# An antibody Fv against sulfurtransferase TusB

The target is the sulfurtransferase TusB, or possibly one domain of it, from an unclassified Nitrospirota bacterium.

Target sequence: MIVMIKSAPDTTDGALGLNLATQSGADLVLMQNGVYFAQKNRLGTFSGNVYVMDDDKRLRGLKDSDLDERAKIIDYDKLTDIITGGKKVTGMF

Starting Fv: VH: QVQLQQSGAELVKPGASVKISCKASGVDSRILFINWVKQRPGKGLEWIGQIFIYKSKTNYNGKFKGKATLTADKSSSTAYMQLSSLSSEDSAVYFCARDPYFDFDGEEDYWGQGTSVTVSS VL: DIQMTQTTSSLSASLGDRVTISCRASQDVEGYLNWYQQKPDGTVKLLIYYSSFLASGVPSRFSGSGSGTDYSLTISNLEQEDIATYFCQQSWYWPYTFGGGTKLEIK

Structure prediction before any mutation:
């Protein structure tokens, strides 16, 4: 399962997305304000892969050194490979 | 806000083809999946297939292979469905709809208004 | 194909009532179950996705529940605007499939 989060950590939708990803053992794709989940100490017990949209990270002034060590910075070409790669995706967060 | 605007109603003869358009506005076409659904009066809903606009990648219900052809124009965020060799069983309302698992705009308008196709001799 | 069954084809209720519409899948759909509302004018709206998540702009009186093969849509505090046909749909395996619908009428 892949959970895609666009909402910030301090929102209801963002928190629901992280909880679903944690409980289902999913991978995370972080977009828009969801990239703030990639900051250190934002993921709690989540243990899956973490993908961060580069454009959204840069637009928000996040440096690579600000991120959790697991964060894999991706572009839209990589994103399309991930979302068409056969795993079920949910992205309403 | 996202809107799906479908082309107008079609009255066609048996054996002809028709092409229905579905234009998405206010949406990032790089992550846009469009489903197509058939509704005959009193017959419920049937999923025809899905297209990923950005790469024109299609998945069909096997029942509609050879009947429906899904294409897209990513520059205009428009999906198309062509129905070929029309018969009376193809008379229906056809909907396009965004895949709900790829909604990043928070909009409630996931379905187009529907396109009525009437096949008459 | 996964068969989706809504055993109740029509249902009458009063304003303010709480109604529950059932949907059964022929096999486990892993929570990939959506609910749609079709108004009498033919317009269709998404209500619930992934069995229990409320779509944007949908009133909180709508709720979804269930797992495995058995799912439900609950409408609390029924309003006049809720006159519609309600469809479940699985999105676990292709082809995606719909239930036969449940028409809700206000008496």

The site combines a helical face running from Tyr76 to Thr84, the strand residues Met4 and Met31, and a terminal loop from Lys88 to Phe93. Met1, Lys6, Leu16, Leu20 and Gln32 complete it. Antibody residues carry H: for the heavy chain or L: for the light chain, and target residues have no prefix. Numbering runs sequentially along each chain. All structures and binding effects described here are computed, and none is a laboratory measurement. Each variant is built on and compared with the incumbent, the best design so far.

1. H:Phe104→Tyr adds a hydroxyl to a CDR-H3 ring that lies against Met4, Lys6 and Met31. The replacement is predicted to strengthen binding and is carried forward. Tyrosine keeps Met31 and gains a backbone hydrogen bond to Gln32, which may outweigh the lost packing in this setting.

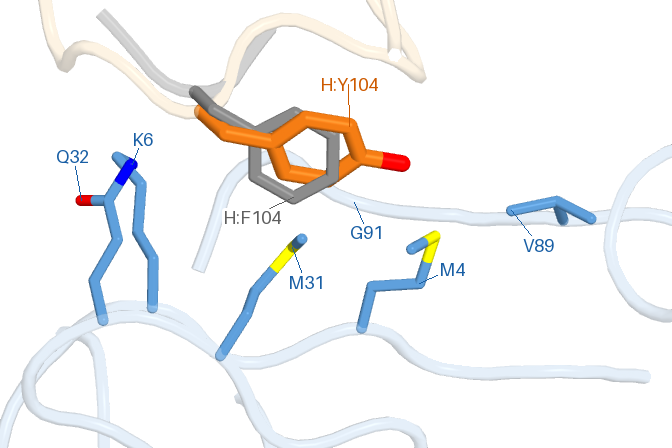
H:Phe104→Tyr near Met4, Lys6, Met31 and Gln32, with the old side chain gray, the new one orange and target residues blue. The close-ups each come from a single predicted structure, whose polar contacts are dashed; the description keeps to bonds found in a majority of the models.

2. L:Tyr32→Phe removes the hydroxyl from a CDR-L1 ring resting on Lys88. This is predicted to weaken binding, and the incumbent stands. The ring now also reaches Met1 and Thr90, but H:Phe33 leaves Ile83 and L:Tyr50 leaves Met1, so losses elsewhere may exceed the local gain.

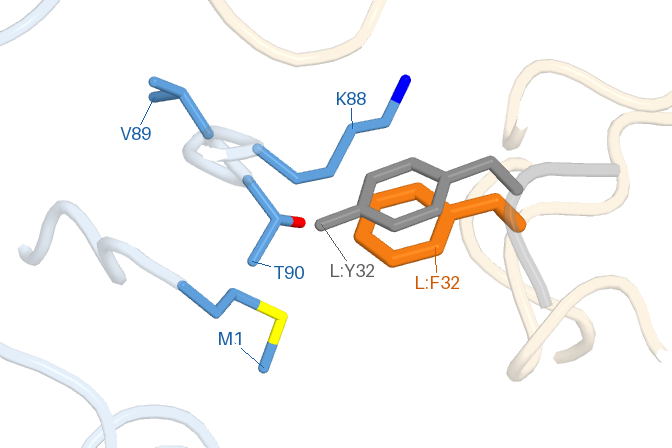
L:Tyr32→Phe beside Met1, Lys88 and Thr90.

3. H:Tyr104→Val removes the ring touching Met31, at the position bonded to Gln32, while L:Trp92→Tyr shrinks a CDR-L3 ring against Lys88. Predicted binding is essentially unchanged, and neither replacement is kept. Valine finds no lasting contact and tyrosine only grazes Lys88. A new salt bridge from H:Asp105 to Lys6 and a backbone hydrogen bond from H:Tyr101 to Met92 may compensate.

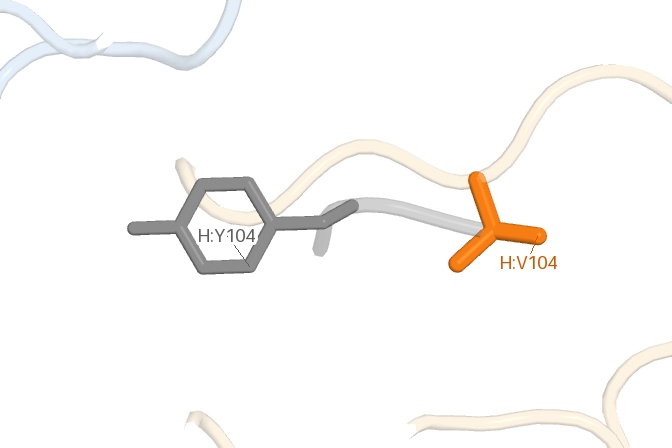
H:Tyr104→Val, with the old binder superimposed on the new pose.

4. H:Phe102→Val shortens a CDR-H3 side chain lying among Met4, Ile83 and Val89, and L:Tyr32→Asp puts an acid in place of the ring on Lys88. The pair is predicted to weaken binding and is dropped. Aspartate forms a salt bridge with Lys88, but valine merely brushes Gly91 and Met92. The charge pair probably cannot repay the lost hydrophobic packing.

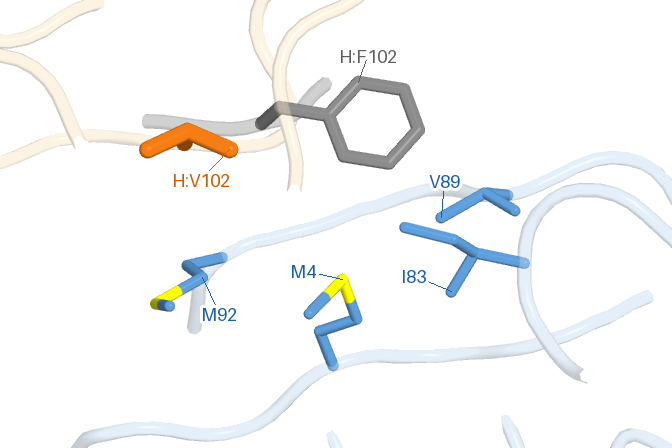
H:Phe102→Val among Met4, Ile83, Val89 and Met92.

5. H:Phe102→Ser alone exchanges the ring touching Met4, Ile83 and Val89 for a small polar group. The incumbent stays, as the change is predicted to weaken binding. Serine makes only a main-chain hydrogen bond with Gly91, which suggests that this nonpolar patch needs a bulky hydrophobic partner.

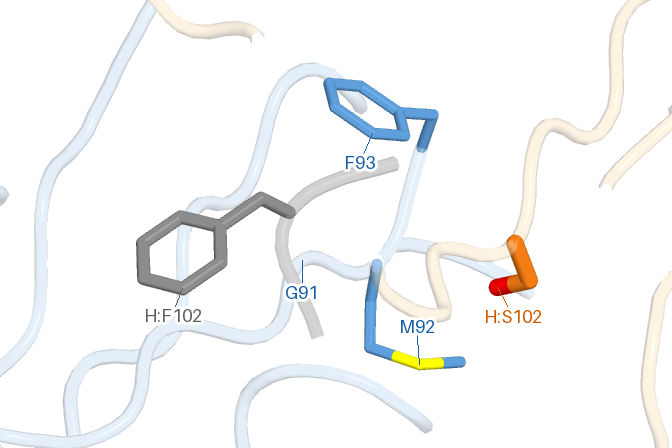
H:Phe102→Ser near Gly91, Met92 and Phe93, with the old binder superimposed on the new pose.

6. This variant combines H:Asp28→Ile in CDR-H1, H:Ile53→Val in CDR-H2, H:Glu107→Asp in CDR-H3 and L:Ser91→Ala in CDR-L3. Beforehand, H:Asp28 hydrogen-bonds to Tyr76, the L:Ser91 backbone bonds to Lys88, and the other two make no persistent contact. The set is predicted to strengthen binding and becomes the incumbent. Alanine preserves the backbone bond. H:Ile28 releases Tyr76, while H:Arg30 gains a backbone hydrogen bond to it and a salt bridge with Asp56, and H:Ile31 meets Met4. A resettled CDR-H1 may be responsible, but no single replacement can take the credit.

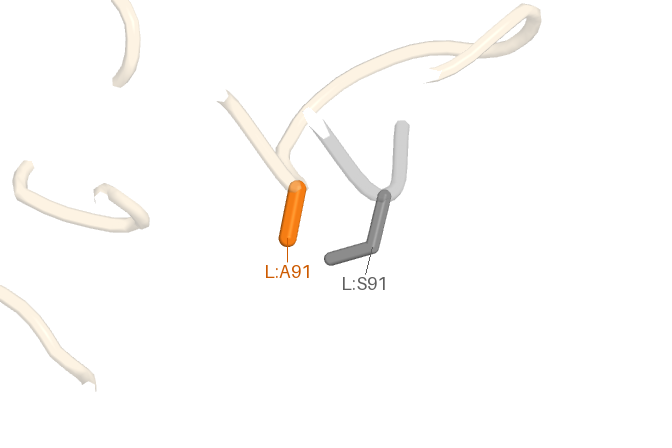
The L:Ser91→Ala replacement.

7. H:Tyr104→Phe and L:Tyr32→Phe each remove a hydroxyl. In the incumbent, H:Tyr104 touches Lys6 and hydrogen-bonds to it and Gln32, while L:Tyr32 lies on Lys88 and Thr90 and bonds to the latter. Together they are predicted to strengthen binding, and both are kept. H:Phe104 fits against Met4, Lys6, Met31 and Gly91, and L:Phe32 adds Met1 to its neighbours. Packing against methionines now appears to be worth more than the surrendered hydrogen bonds. Each phenylalanine fares worse than tyrosine in earlier variants, so the surrounding sequence seems to matter.

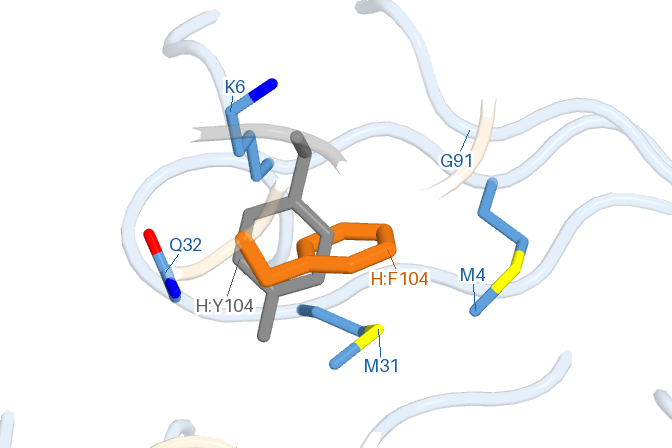
H:Tyr104→Phe among Met4, Lys6, Met31, Gln32 and Gly91.

8. H:Phe33→Asn puts a small amide where a CDR-H1 ring covers Ile83 and Thr84. It is predicted to weaken binding greatly and is rejected. Asparagine holds no stable contact, the antibody shifts on the target, and H:Phe52 loses Thr80. The ring probably helps seat the heavy chain on the helix.

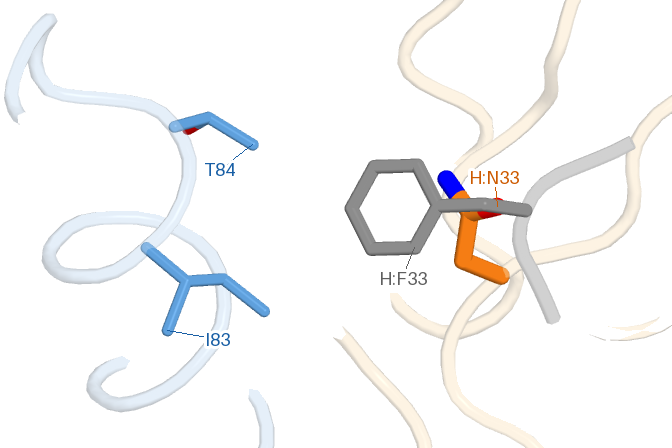
H:Phe33→Asn beside Ile83 and Thr84.

9. H:Phe52→Glu replaces the CDR-H2 ring on Thr80, Ile83 and Thr84, and H:Phe104→Pro replaces the ring on Met4, Lys6, Met31 and Gly91. The variant is predicted to weaken binding sharply, leaving the incumbent in place. Glutamate retains only Thr84, and proline scarcely reaches Gln32. Uncovering both patches is the likely cost, though their shares cannot be separated.

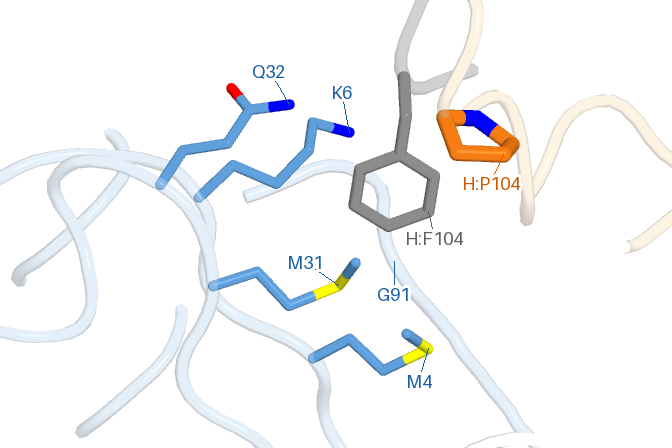
H:Phe104→Pro among Met4, Lys6, Met31, Gln32 and Gly91.

10. H:Ile28→Asp, H:Ser56→Gly, H:Asp109→Ala and L:Gly31→Asn alter positions in CDR-H1, H2, H3 and L1 that have no lasting target contact. Collectively they are predicted to weaken binding greatly, and none is kept. H:Asp28 skims Tyr76, while H:Arg30 loses its backbone bond there, H:Ile31 leaves Met31 and H:Tyr101 leaves Thr90. Direct contacts at the replaced positions do not explain the result, which may reflect altered loop shapes.

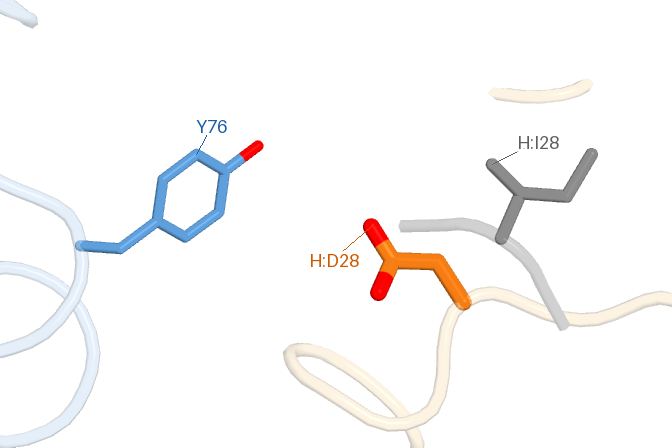
H:Ile28→Asp near Tyr76, with the old binder superimposed on the new pose.

11. H:Arg30→Val changes a CDR-H1 residue that leans on Tyr76 and bonds to it through the backbone, and H:Phe52→Leu changes the ring on Thr80, Ile83 and Thr84. The combination is predicted to weaken binding severely and is discarded. Valine still touches Tyr76 but lacks the bond, leucine hardly meets Ile83 and Thr84, and H:Lys55 loses its salt bridge with Asp81. Hydrophobicity alone may be insufficient without a ring's breadth.

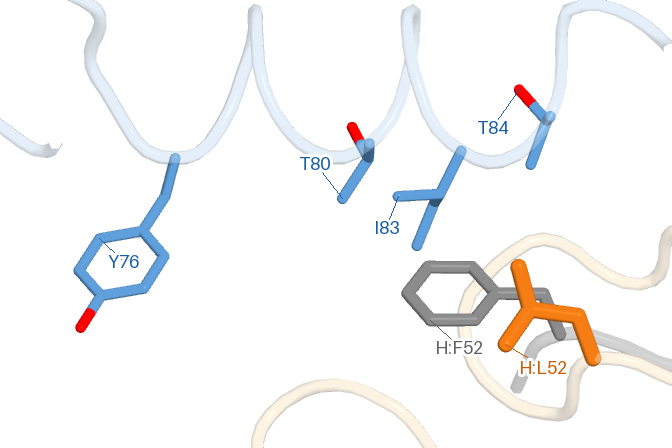
H:Phe52→Leu beside Tyr76, Thr80, Ile83 and Thr84.

12. H:Phe52→Ile, H:Tyr101→Val, H:Phe102→Val and L:Tyr49→Met all remove aromatic rings. H:Phe52 covers the helix, H:Tyr101 in CDR-H3 lies along Thr90 to Met92, H:Phe102 touches Met4 and Val89, and the framework residue L:Tyr49 meets Met92. These replacements are predicted to weaken binding greatly, so the incumbent remains. Methionine keeps Met92 and H:Val101 touches Val89 and Thr90, but the backbone bond to Gly91 disappears. H:Ile52 retains only Thr84, and H:Val102 just grazes Ile83. Short, branched side chains probably cannot span these surfaces.

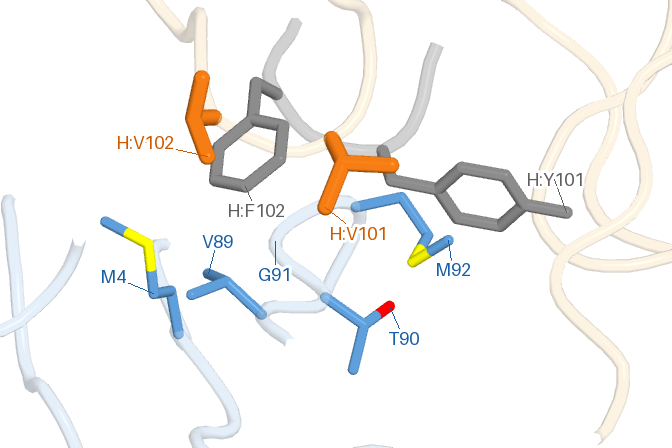
H:Tyr101→Val and H:Phe102→Val near Met4 and the stretch from Val89 to Met92.

13. L:Phe32→Tyr restores the hydroxyl to the ring contacting Met1, Lys88 and Thr90. This is predicted to weaken binding sharply, and phenylalanine stays. Tyrosine keeps Lys88 and hydrogen-bonds to Thr90 but gives up Met1. Nonpolar packing seems preferable here, although the same phenylalanine contacts bring no benefit in variant 2, so they cannot be the whole explanation.

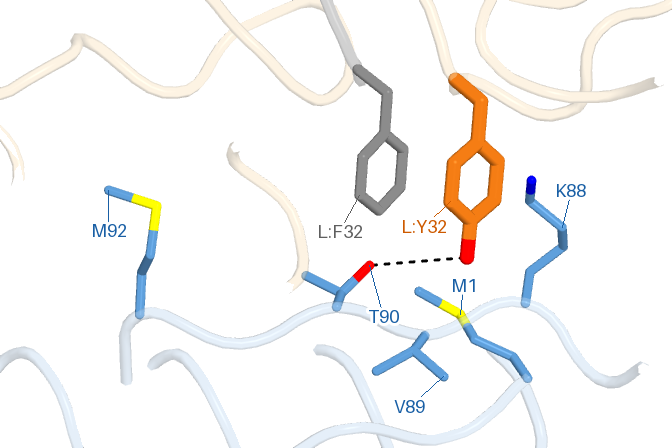
L:Phe32→Tyr beside Met1, Lys88 and Thr90.

14. H:Tyr101→His alters the residue that rests on Thr90 and Met92 and pairs its backbone with Gly91. Histidine is predicted to weaken binding greatly and is not adopted. It keeps the backbone pairing and adds a hydrogen bond to Thr90, but loses Met92, as do L:Tyr50 and L:Phe53. The larger ring may organize an aromatic cluster around that methionine.

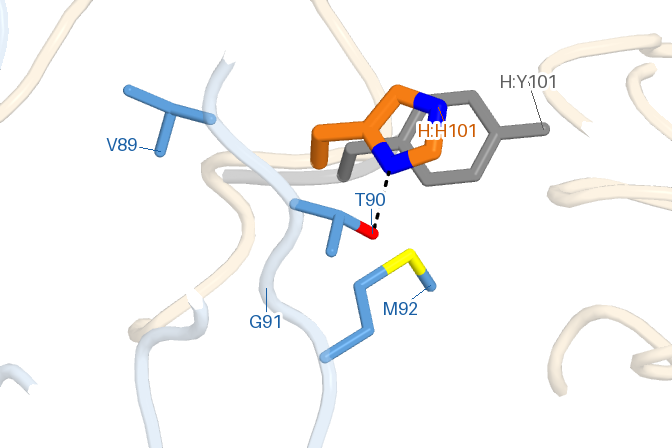
H:Tyr101→His beside Val89, Thr90, Gly91 and Met92.

15. L:Phe53→Gln exchanges a CDR-L2 ring touching Met92 and Phe93 for a flexible amide. The exchange is predicted to weaken binding severely and is rejected. Glutamine makes only a glancing contact with Leu16. With no other contacts changing, lost packing on the target's terminus is the likely cause.

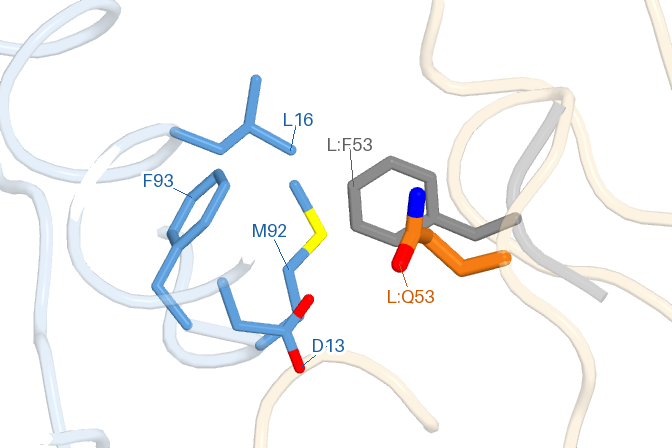
L:Phe53→Gln near Asp13, Leu16, Met92 and Phe93.

16. H:Lys57→Phe replaces a CDR-H2 residue that touches Thr84 and bonds to its backbone, and H:Asp103→Thr replaces a CDR-H3 residue that only brushes Lys6. Binding is predicted to stay about the same, and the incumbent is retained. Phenylalanine keeps the Thr84 contact without the bond, while threonine hydrogen-bonds to Lys6 and Gly91. Gains and losses may cancel, or the new bonds may merely repay the cost of displacing water.

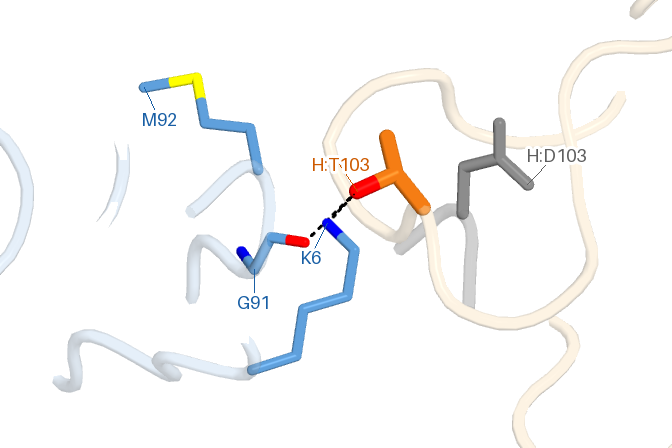
H:Asp103→Thr beside Lys6, Gly91 and Met92.

The best design overall is variant 7, which is predicted to bind far more strongly than the starting Fv. It carries H:Asp28→Ile, H:Ile53→Val, H:Glu107→Asp, L:Tyr32→Phe and L:Ser91→Ala, with H:Phe104 restored.

Final Fv: VH: QVQLQQSGAELVKPGASVKISCKASGVISRILFINWVKQRPGKGLEWIGQIFVYKSKTNYNGKFKGKATLTADKSSSTAYMQLSSLSSEDSAVYFCARDPYFDFDGDEDYWGQGTSVTVSS VL: DIQMTQTTSSLSASLGDRVTISCRASQDVEGFLNWYQQKPDGTVKLLIYYSSFLASGVPSRFSGSGSGTDYSLTISNLEQEDIATYFCQQAWYWPYTFGGGTKLEIK

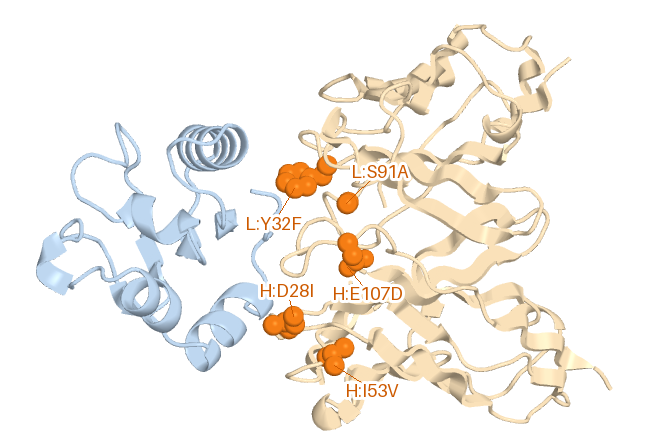
The final complex, with the target pale blue, the binder pale orange and side chains that differ from the start as orange spheres.

The predictions favor broad aromatic contact with this target's helix, methionines and terminal loop. Single replacements support H:Phe33 on Ile83 and Thr84, H:Tyr101 along Thr90 to Met92, H:Phe102 against Met4 and Val89, and L:Phe53 on Met92 and Phe93. H:Phe52 on the helix also appears important, though it is only replaced alongside other residues. L:Phe32 is strongly favored over tyrosine in the final setting, but not in an earlier one. The H:Phe104 position is more tolerant, accepting tyrosine and, in one combination, valve.

Backbone hydrogen bonds to Tyr76, Lys88 and Gly91 accompany the best predicted binding and seem worth preserving. The predictions disfavor trading the main rings for smaller or more polar side chains, even when a hydrogen bond or salt bridge is gained, and they give reason for care with loop positions that do not touch the target.